# A nanobody against 3-oxoacyl-ACP reductase

The starting design is a 113-residue nanobody that sits mainly with its CDR2 against a hydrophobic surface of 3-oxoacyl-ACP reductase from Verrucomicrobiota. The structures here are models, and every effect on binding is a computed judgement of the predicted interface, with nothing measured.

Target sequence: MRFENQVAIVTGAGRGIGHAIAVRLAREGARVACVSRTEKNAEKTADEINAARAGAAKAYVVDVSNHTDVQRIGEQILSDFGRVNILVNNAGVTRAKLRMRLSPGEWGGGG

Starting nanobody: QVQLVESGGGLVQPGRSLRLSCAASGYTNLLFYMAWYRQAPGKQRELVASIFLGEFIYYADSVKGRFTISRDNGKNTVYLQMNSLKPEDTAVYYCNVGAKQYWGQGTQVTVSS

Numbering runs sequentially along each chain rather than by an antibody scheme. In CDR2, F52, L53 and F56 cover nonpolar patches on the target's strands and neighbouring helix, while E55 hydrogen bonds to target T11 and the backbone of N90. CDR1 places F32 against target I9 and V84, and Y33 against Q71. The nanobody's L47 and Y58 flank target H67.

## The CDR2 aromatics

The first mutant pairs F52L with F56L. The nanobody's F52 lies on target V62, V70, I73 and G74, and its F56 spans target T11, V35, R37, V62 and V64. The result is a large predicted loss, with no reliable placement of the nanobody. Leucine is still hydrophobic, so ring size and shape probably matter at one or both sites.

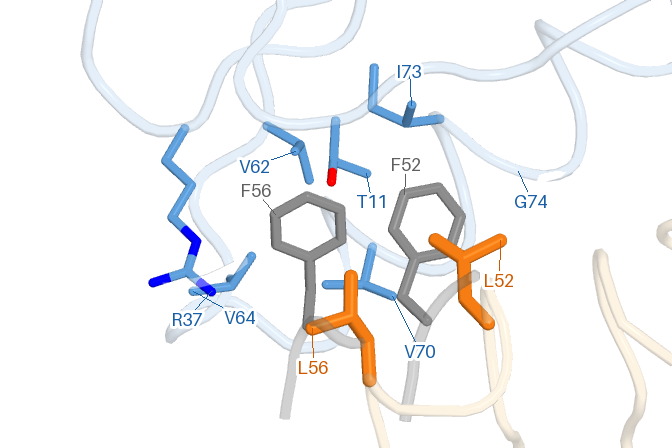
Nanobody F52L and F56L near target R37, V62, V64 and V70, with old side chains in gray, new ones in orange and target residues in blue. Dashes in these pictures mark polar contacts in a single prediction; some don't hold up in repeat predictions, and the text doesn't count them.

Next, F52M and F56H replace the same rings, and E55P removes the glutamate bonded to target T11 and N90. This mutant underperforms heavily in silico and has no convincing binding mode. Lost ring surface, lost hydrogen bonds and a proline constraining the loop could each contribute.

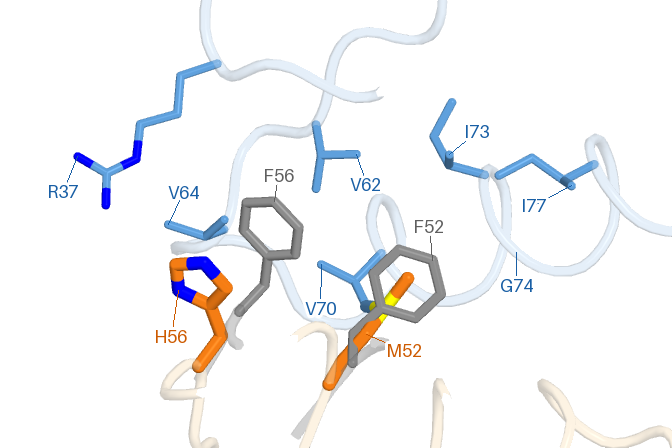
F52M and F56H beside target R37, V62, V64, V70 and I73.

F52L returns, again replacing the ring on the target helix, now with A99D in CDR3, where alanine touches target Q71. A predicted loss follows, and the pose is uncertain. Keeping F56 is not enough, though either the leucine or the new charge could be responsible.

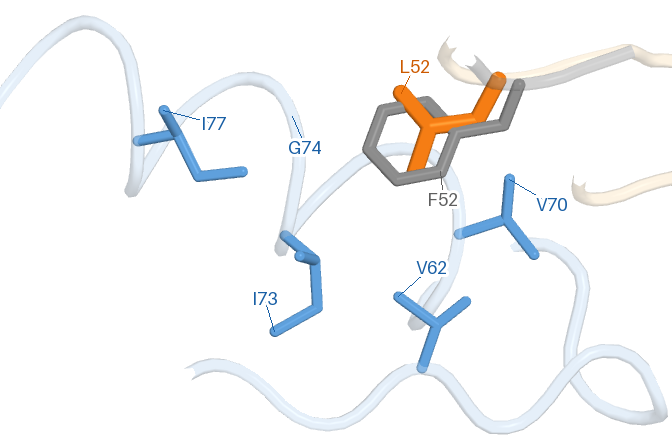
F52L among target V62, V70, I73, G74 and I77.

## The CDR1 edge and the flanks of CDR2

N29Q lengthens a CDR1 residue that only grazes target L78. The prediction is essentially unchanged. The nanobody shifts, glutamine brushes target L78, R83, V84 and A96, and nanobody A99 leaves target Q71. Such glancing contacts seem to add little, and the starting design remains the best design so far.

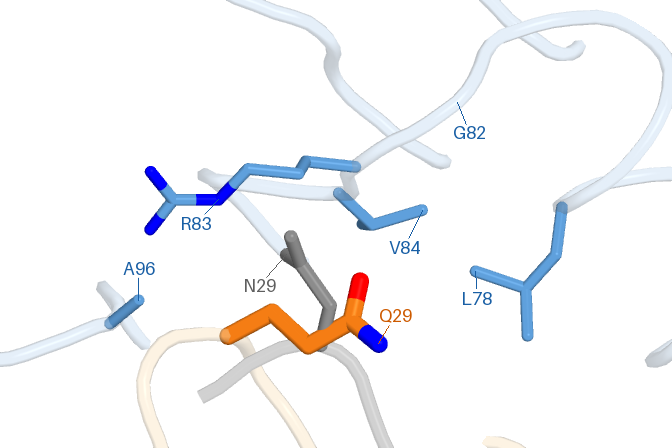
N29Q near target L78, R83, V84 and A96.

L53F enlarges a leucine that nestles among target I9, T11, V35 and L87, with its backbone bonded to N89. It underperforms in silico, and the model cannot settle on a pose. A rigid ring may simply fit this site less well than a branched aliphatic side chain.

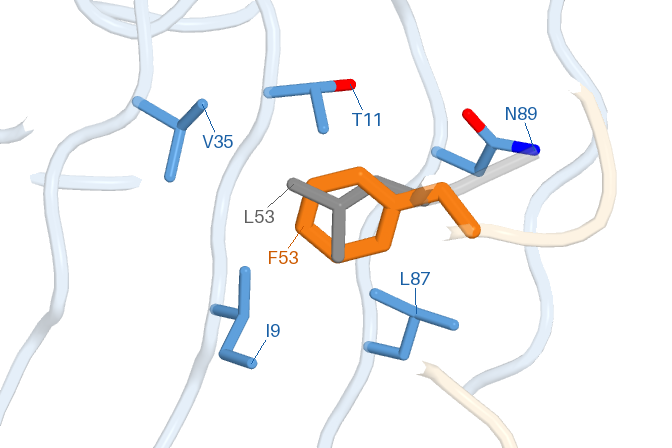
L53F with target I9, T11, V35, L87 and N89.

S50F, G54Y and Y102W arrive together. Neither S50 nor Y102 of the nanobody has a consistent target contact, and G54 merely skims target N89 and N90. The trio gives a predicted gain and is carried forward as the best design so far.

In a shifted pose, F50 covers target V64, H67 and V70, and Y54 reaches target L87, while W102 has no stable partner. Nanobody L30 picks up target A96, but L53, F56 and Y58 release target L87, V64 and H67, respectively. Covering more nonpolar surface is a plausible explanation, although no single mutation can take the credit.

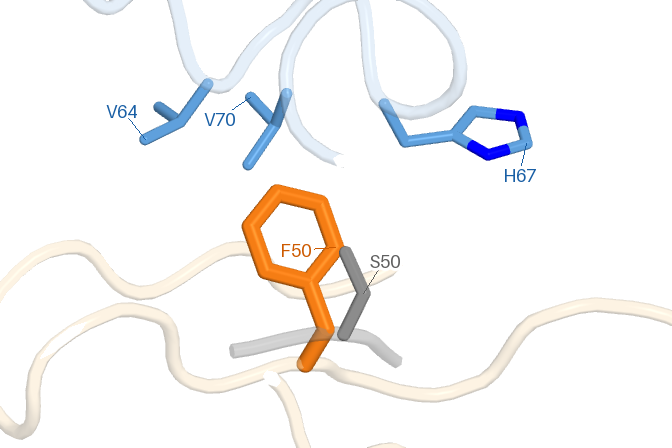
S50F facing target V64, H67 and V70.

Y54K then swaps the new tyrosine on target L87 for lysine. This mutant comes out about level in silico and is not kept. Lysine still lies along L87 and hydrogen bonds to target T94, while nanobody N73 loses its own bond to T94 as the pose adjusts. Apparently a long aliphatic stem can stand in for the ring.

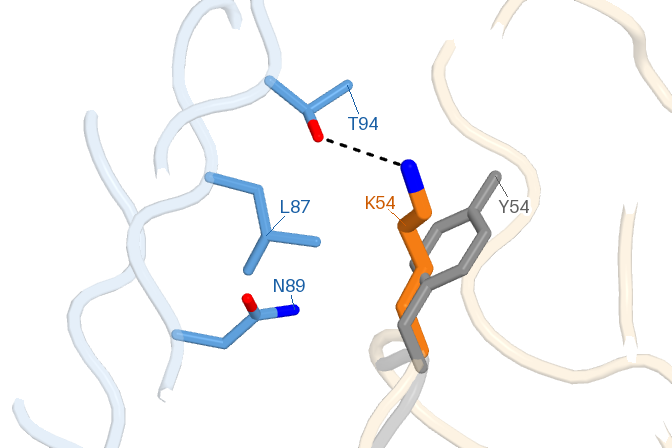
Y54K beside target L87, N89 and T94.

F32V shrinks a CDR1 residue that now touches target I9, G74, L78, V84 and L98. The outcome is a predicted loss. Valine retains only I9 and V84, and the nanobody moves: its N29 and L30 find target N85 and V84, but its F50 and F52 let go of target V64 and I73. Valine is probably too short to bridge this hydrophobic site.

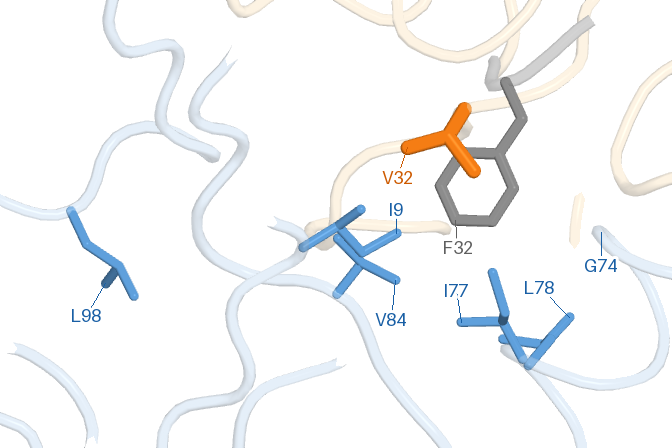
F32V among target I9, G74, L78, V84 and L98.

E55F puts a ring in place of the glutamate that hydrogen bonds to target T11 and N90. The mutant underperforms by a wide margin in silico, leaving no dependable pose. Phenylalanine cannot make those side-chain bonds, which suggests that this spot needs a polar partner despite its greasy surroundings.

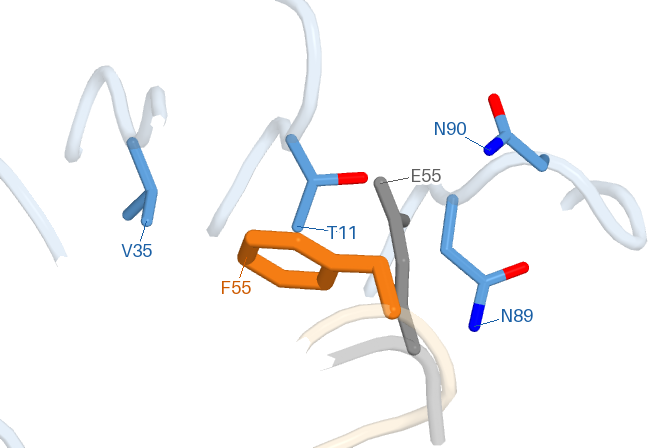
E55F overlaid on the earlier design's pose, near target T11, V35, N89 and N90.

## The target's basic loop and the adjoining helix

N29E adds a negative charge where the nanobody's asparagine now rests against target K97. It brings a large predicted gain and becomes the best design so far. E29 keeps K97 and forms a salt bridge with target R99. Further along, nanobody V2, G98 and A99 engage target L102, R101 and W107, respectively, while F52 loses target I73 and E55 gives up a bond to N90.

Charge complementarity probably secures this stretch of the target. Neutral glutamine made no difference here, which fits, although it was tried in an earlier pose.

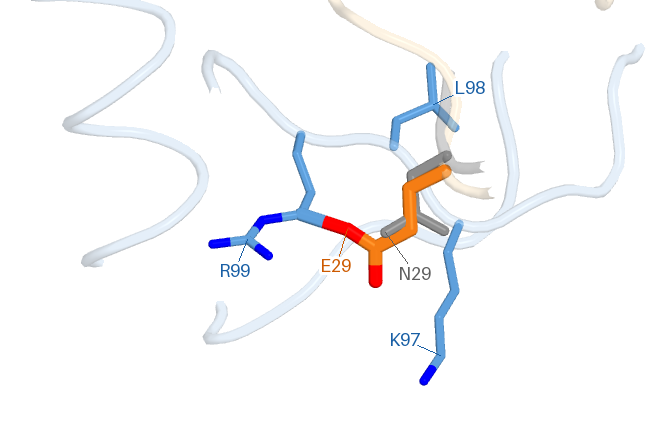
N29E alongside target K97, L98 and R99.

F32M, Y58I and G98L are then combined. Nanobody F32 touches target I9, G74, L78, V84 and L98 through M100, pairing backbones with R99; Y58 lies on target V64; and G98 makes a backbone bond to target R101. The predicted loss is large, and no trustworthy pose emerges. A leucine might crowd the close approach that glycine allows, but the three effects cannot be separated.

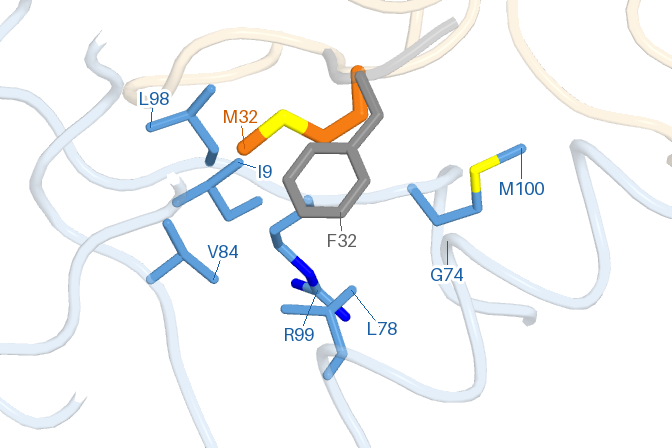
F32M superposed on the earlier design's pose, among target I9, G74, L78, V84 and L98 through M100.

F50A and L53N alter the ring over target V64, H67 and V70 and the leucine among target I9, T11, V35 and L87. In silico the pair underperforms severely, and its placement is unresolved. Alanine removes nonpolar surface and asparagine brings an amide into a largely hydrophobic site, so either could be costly.

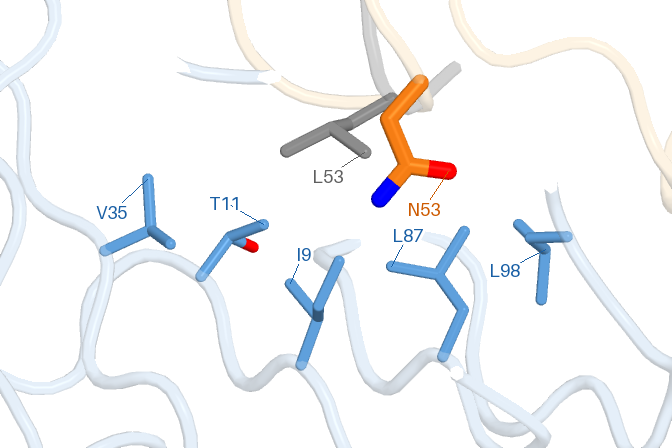
L53N placed on the earlier design's pose, with target I9, T11, V35, L87 and L98.

F50W enlarges that same ring, while A99I enlarges the alanine against target W107. Together they register a predicted loss. W50 keeps the same target partners as phenylalanine, but I99 hardly reaches W107. Nanobody Y27 and Y33 lose target L102 and M100, although Y33 gains V70 and F56 regains V64. The extra bulk may disturb the fit along the target's loop, but which mutation does so is unclear.

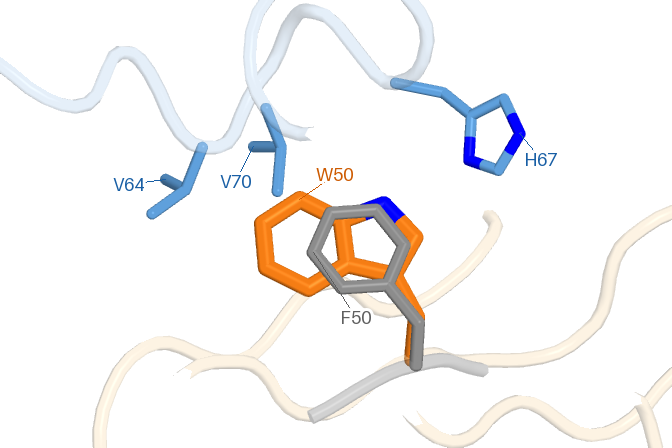
F50W over target V64, H67 and V70.

Y27T comes with F32M. Nanobody Y27 leans on target L102, and F32 sits between the target's helix and loop, also reaching I9 and V84. This mutant outperforms the best design so far in silico and replaces it.

T27 has no lasting contact. M32 gives up target I9 and V84 but keeps G74, L78, L98 through M100 and the backbone pairing with R99. Nanobody L31 gains target R99 and Y58 hydrogen bonds to target H67, while L30 and A99 lose target L98 and W107. A long, flexible methionine may let CDR1 settle, though the contacts do not show which mutation helps. Its tolerance here suggests that Y58I or G98L caused the earlier loss.

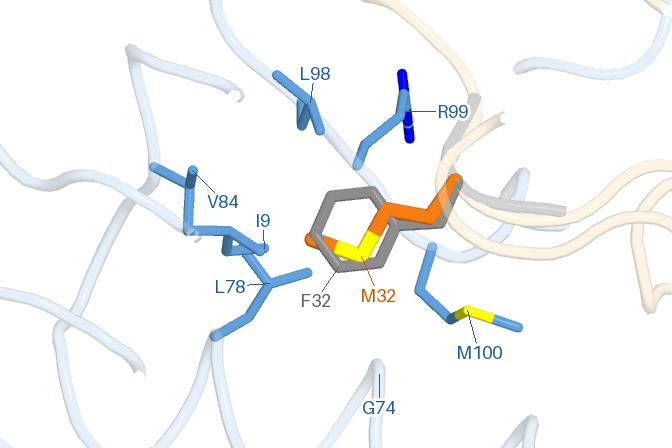
F32M with target I9, G74, L78, V84 and L98 through M100.

## Across CDR1 and CDR2

L31M, E55Y and I57T change a leucine on target R99 and L102, the glutamate bonded to target T11 and N90, and an isoleucine just brushing target V64. A large predicted loss results, with no credible pose. Given the behaviour of E55F, the aromatic at 55 is the leading suspect, though the other mutations may contribute.

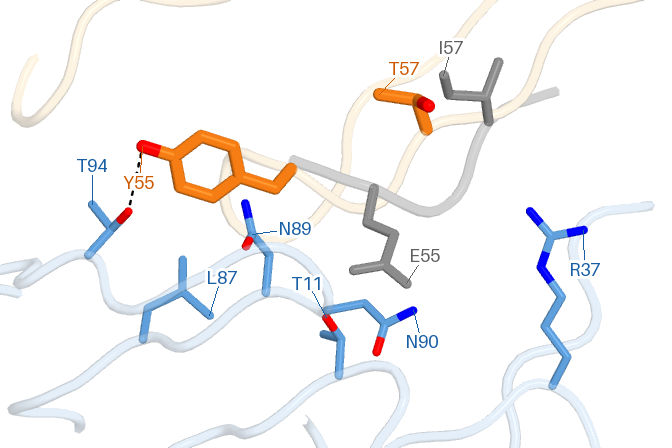
E55Y and I57T on the earlier design's pose, near target T11, R37, N89 and N90.

L31H and I57S revisit the leucine on target R99 and L102 and the isoleucine near V64, joined by Y33M, where tyrosine touches target Q71 and M100. The mutant underperforms markedly in silico and docks differently. M33 moves to target I9, T11 and L87, the site L53 had used, with a backbone bond to N89. H31 only grazes target N89, A91 and G92, and S57 has no regular partner. The altered CDR1 side chains may no longer hold the original register.

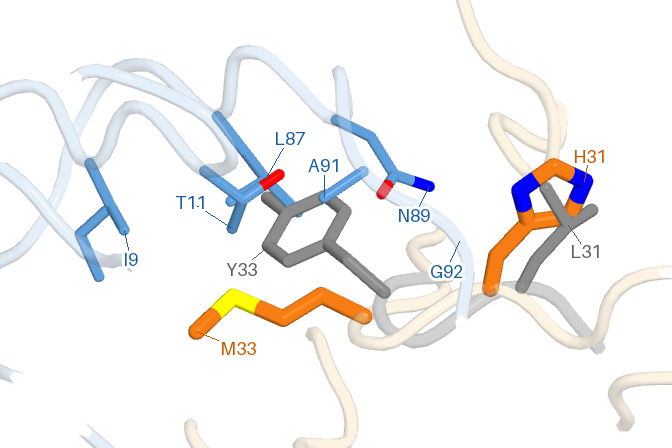
Y33M and L31H near target I9, T11, L87 and N89, with the old binder overlaid on the new pose.

T27S trims a nanobody residue with no consistent contact, and F50L replaces the ring spanning target V64, H67 and V70. The prediction is a large loss. S27 remains unengaged, L50 keeps only H67, and the pose shifts, pulling the nanobody's Q1 and V2 from contacts with target L102, E106 and G108. Reduced coverage at 50 is the likelier cause, although it is not tested alone.

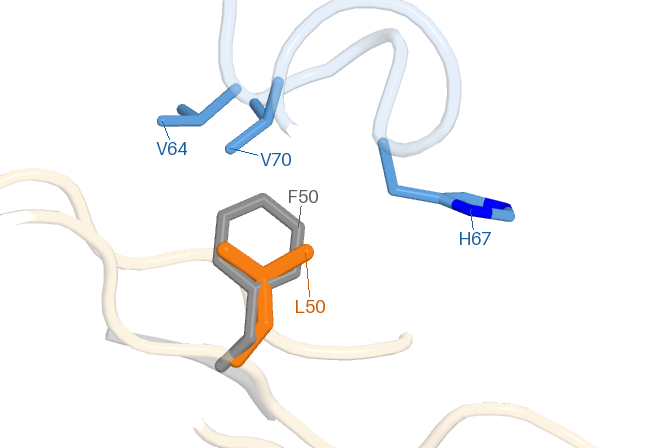
F50L next to target V64, H67 and V70.

## What the target wants

The best design overall carries Y27T, N29E, F32M, S50F, G54Y and Y102W. It far outperforms the start in silico, with a confidently predicted interface.

Final nanobody: QVQLVESGGGLVQPGRSLRLSCAASGTTELLMYMAWYRQAPGKQRELVAFIFLYEFIYYADSVKGRFTISRDNGKNTVYLQMNSLKPEDTAVYYCNVGAKQWWGQGTQVTVSS

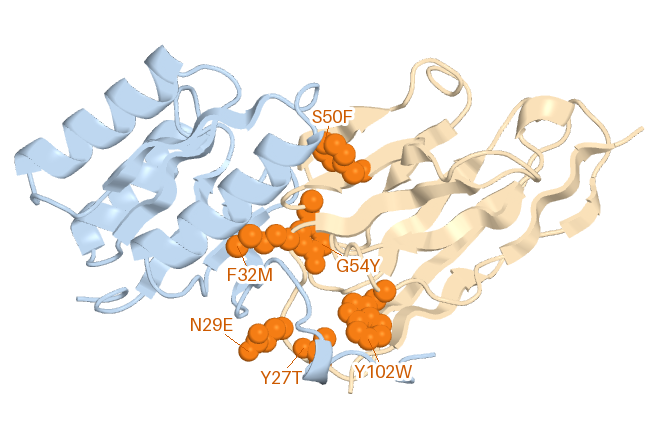
The final complex, with the target in pale blue, the nanobody in pale orange and side chains that differ from the start as orange spheres.

The predictions favor a hydrophobic CDR2: phenylalanines at 50, 52 and 56 over the target surface around V62, V64 and V70, and leucine at 53 against target I9, T11 and V35. Position 55 is best left as glutamate, bonded to target T11 and N90. Position 54 accepts tyrosine or lysine against target L87.

In CDR1, they favor an acid at 29, which in the final model forms salt bridges with target K97 and R99. Position 32 suits a long hydrophobic side chain, methionine or phenylalanine, reaching target L78 and L98. L31 and Y33 are worth retaining beside the backbone pairing with the target's loop. The nanobody's N terminus and CDR3, including G98 and W102, extend the interface along target R101 to G108.

The clearest things to avoid, each a predicted loss on its own, are valine at 32 and phenylalanine at 53 or 55. Replacing the CDR2 phenylalanines or enlarging G98 or A99 also looks unfavorable, though that evidence comes only from combined mutations.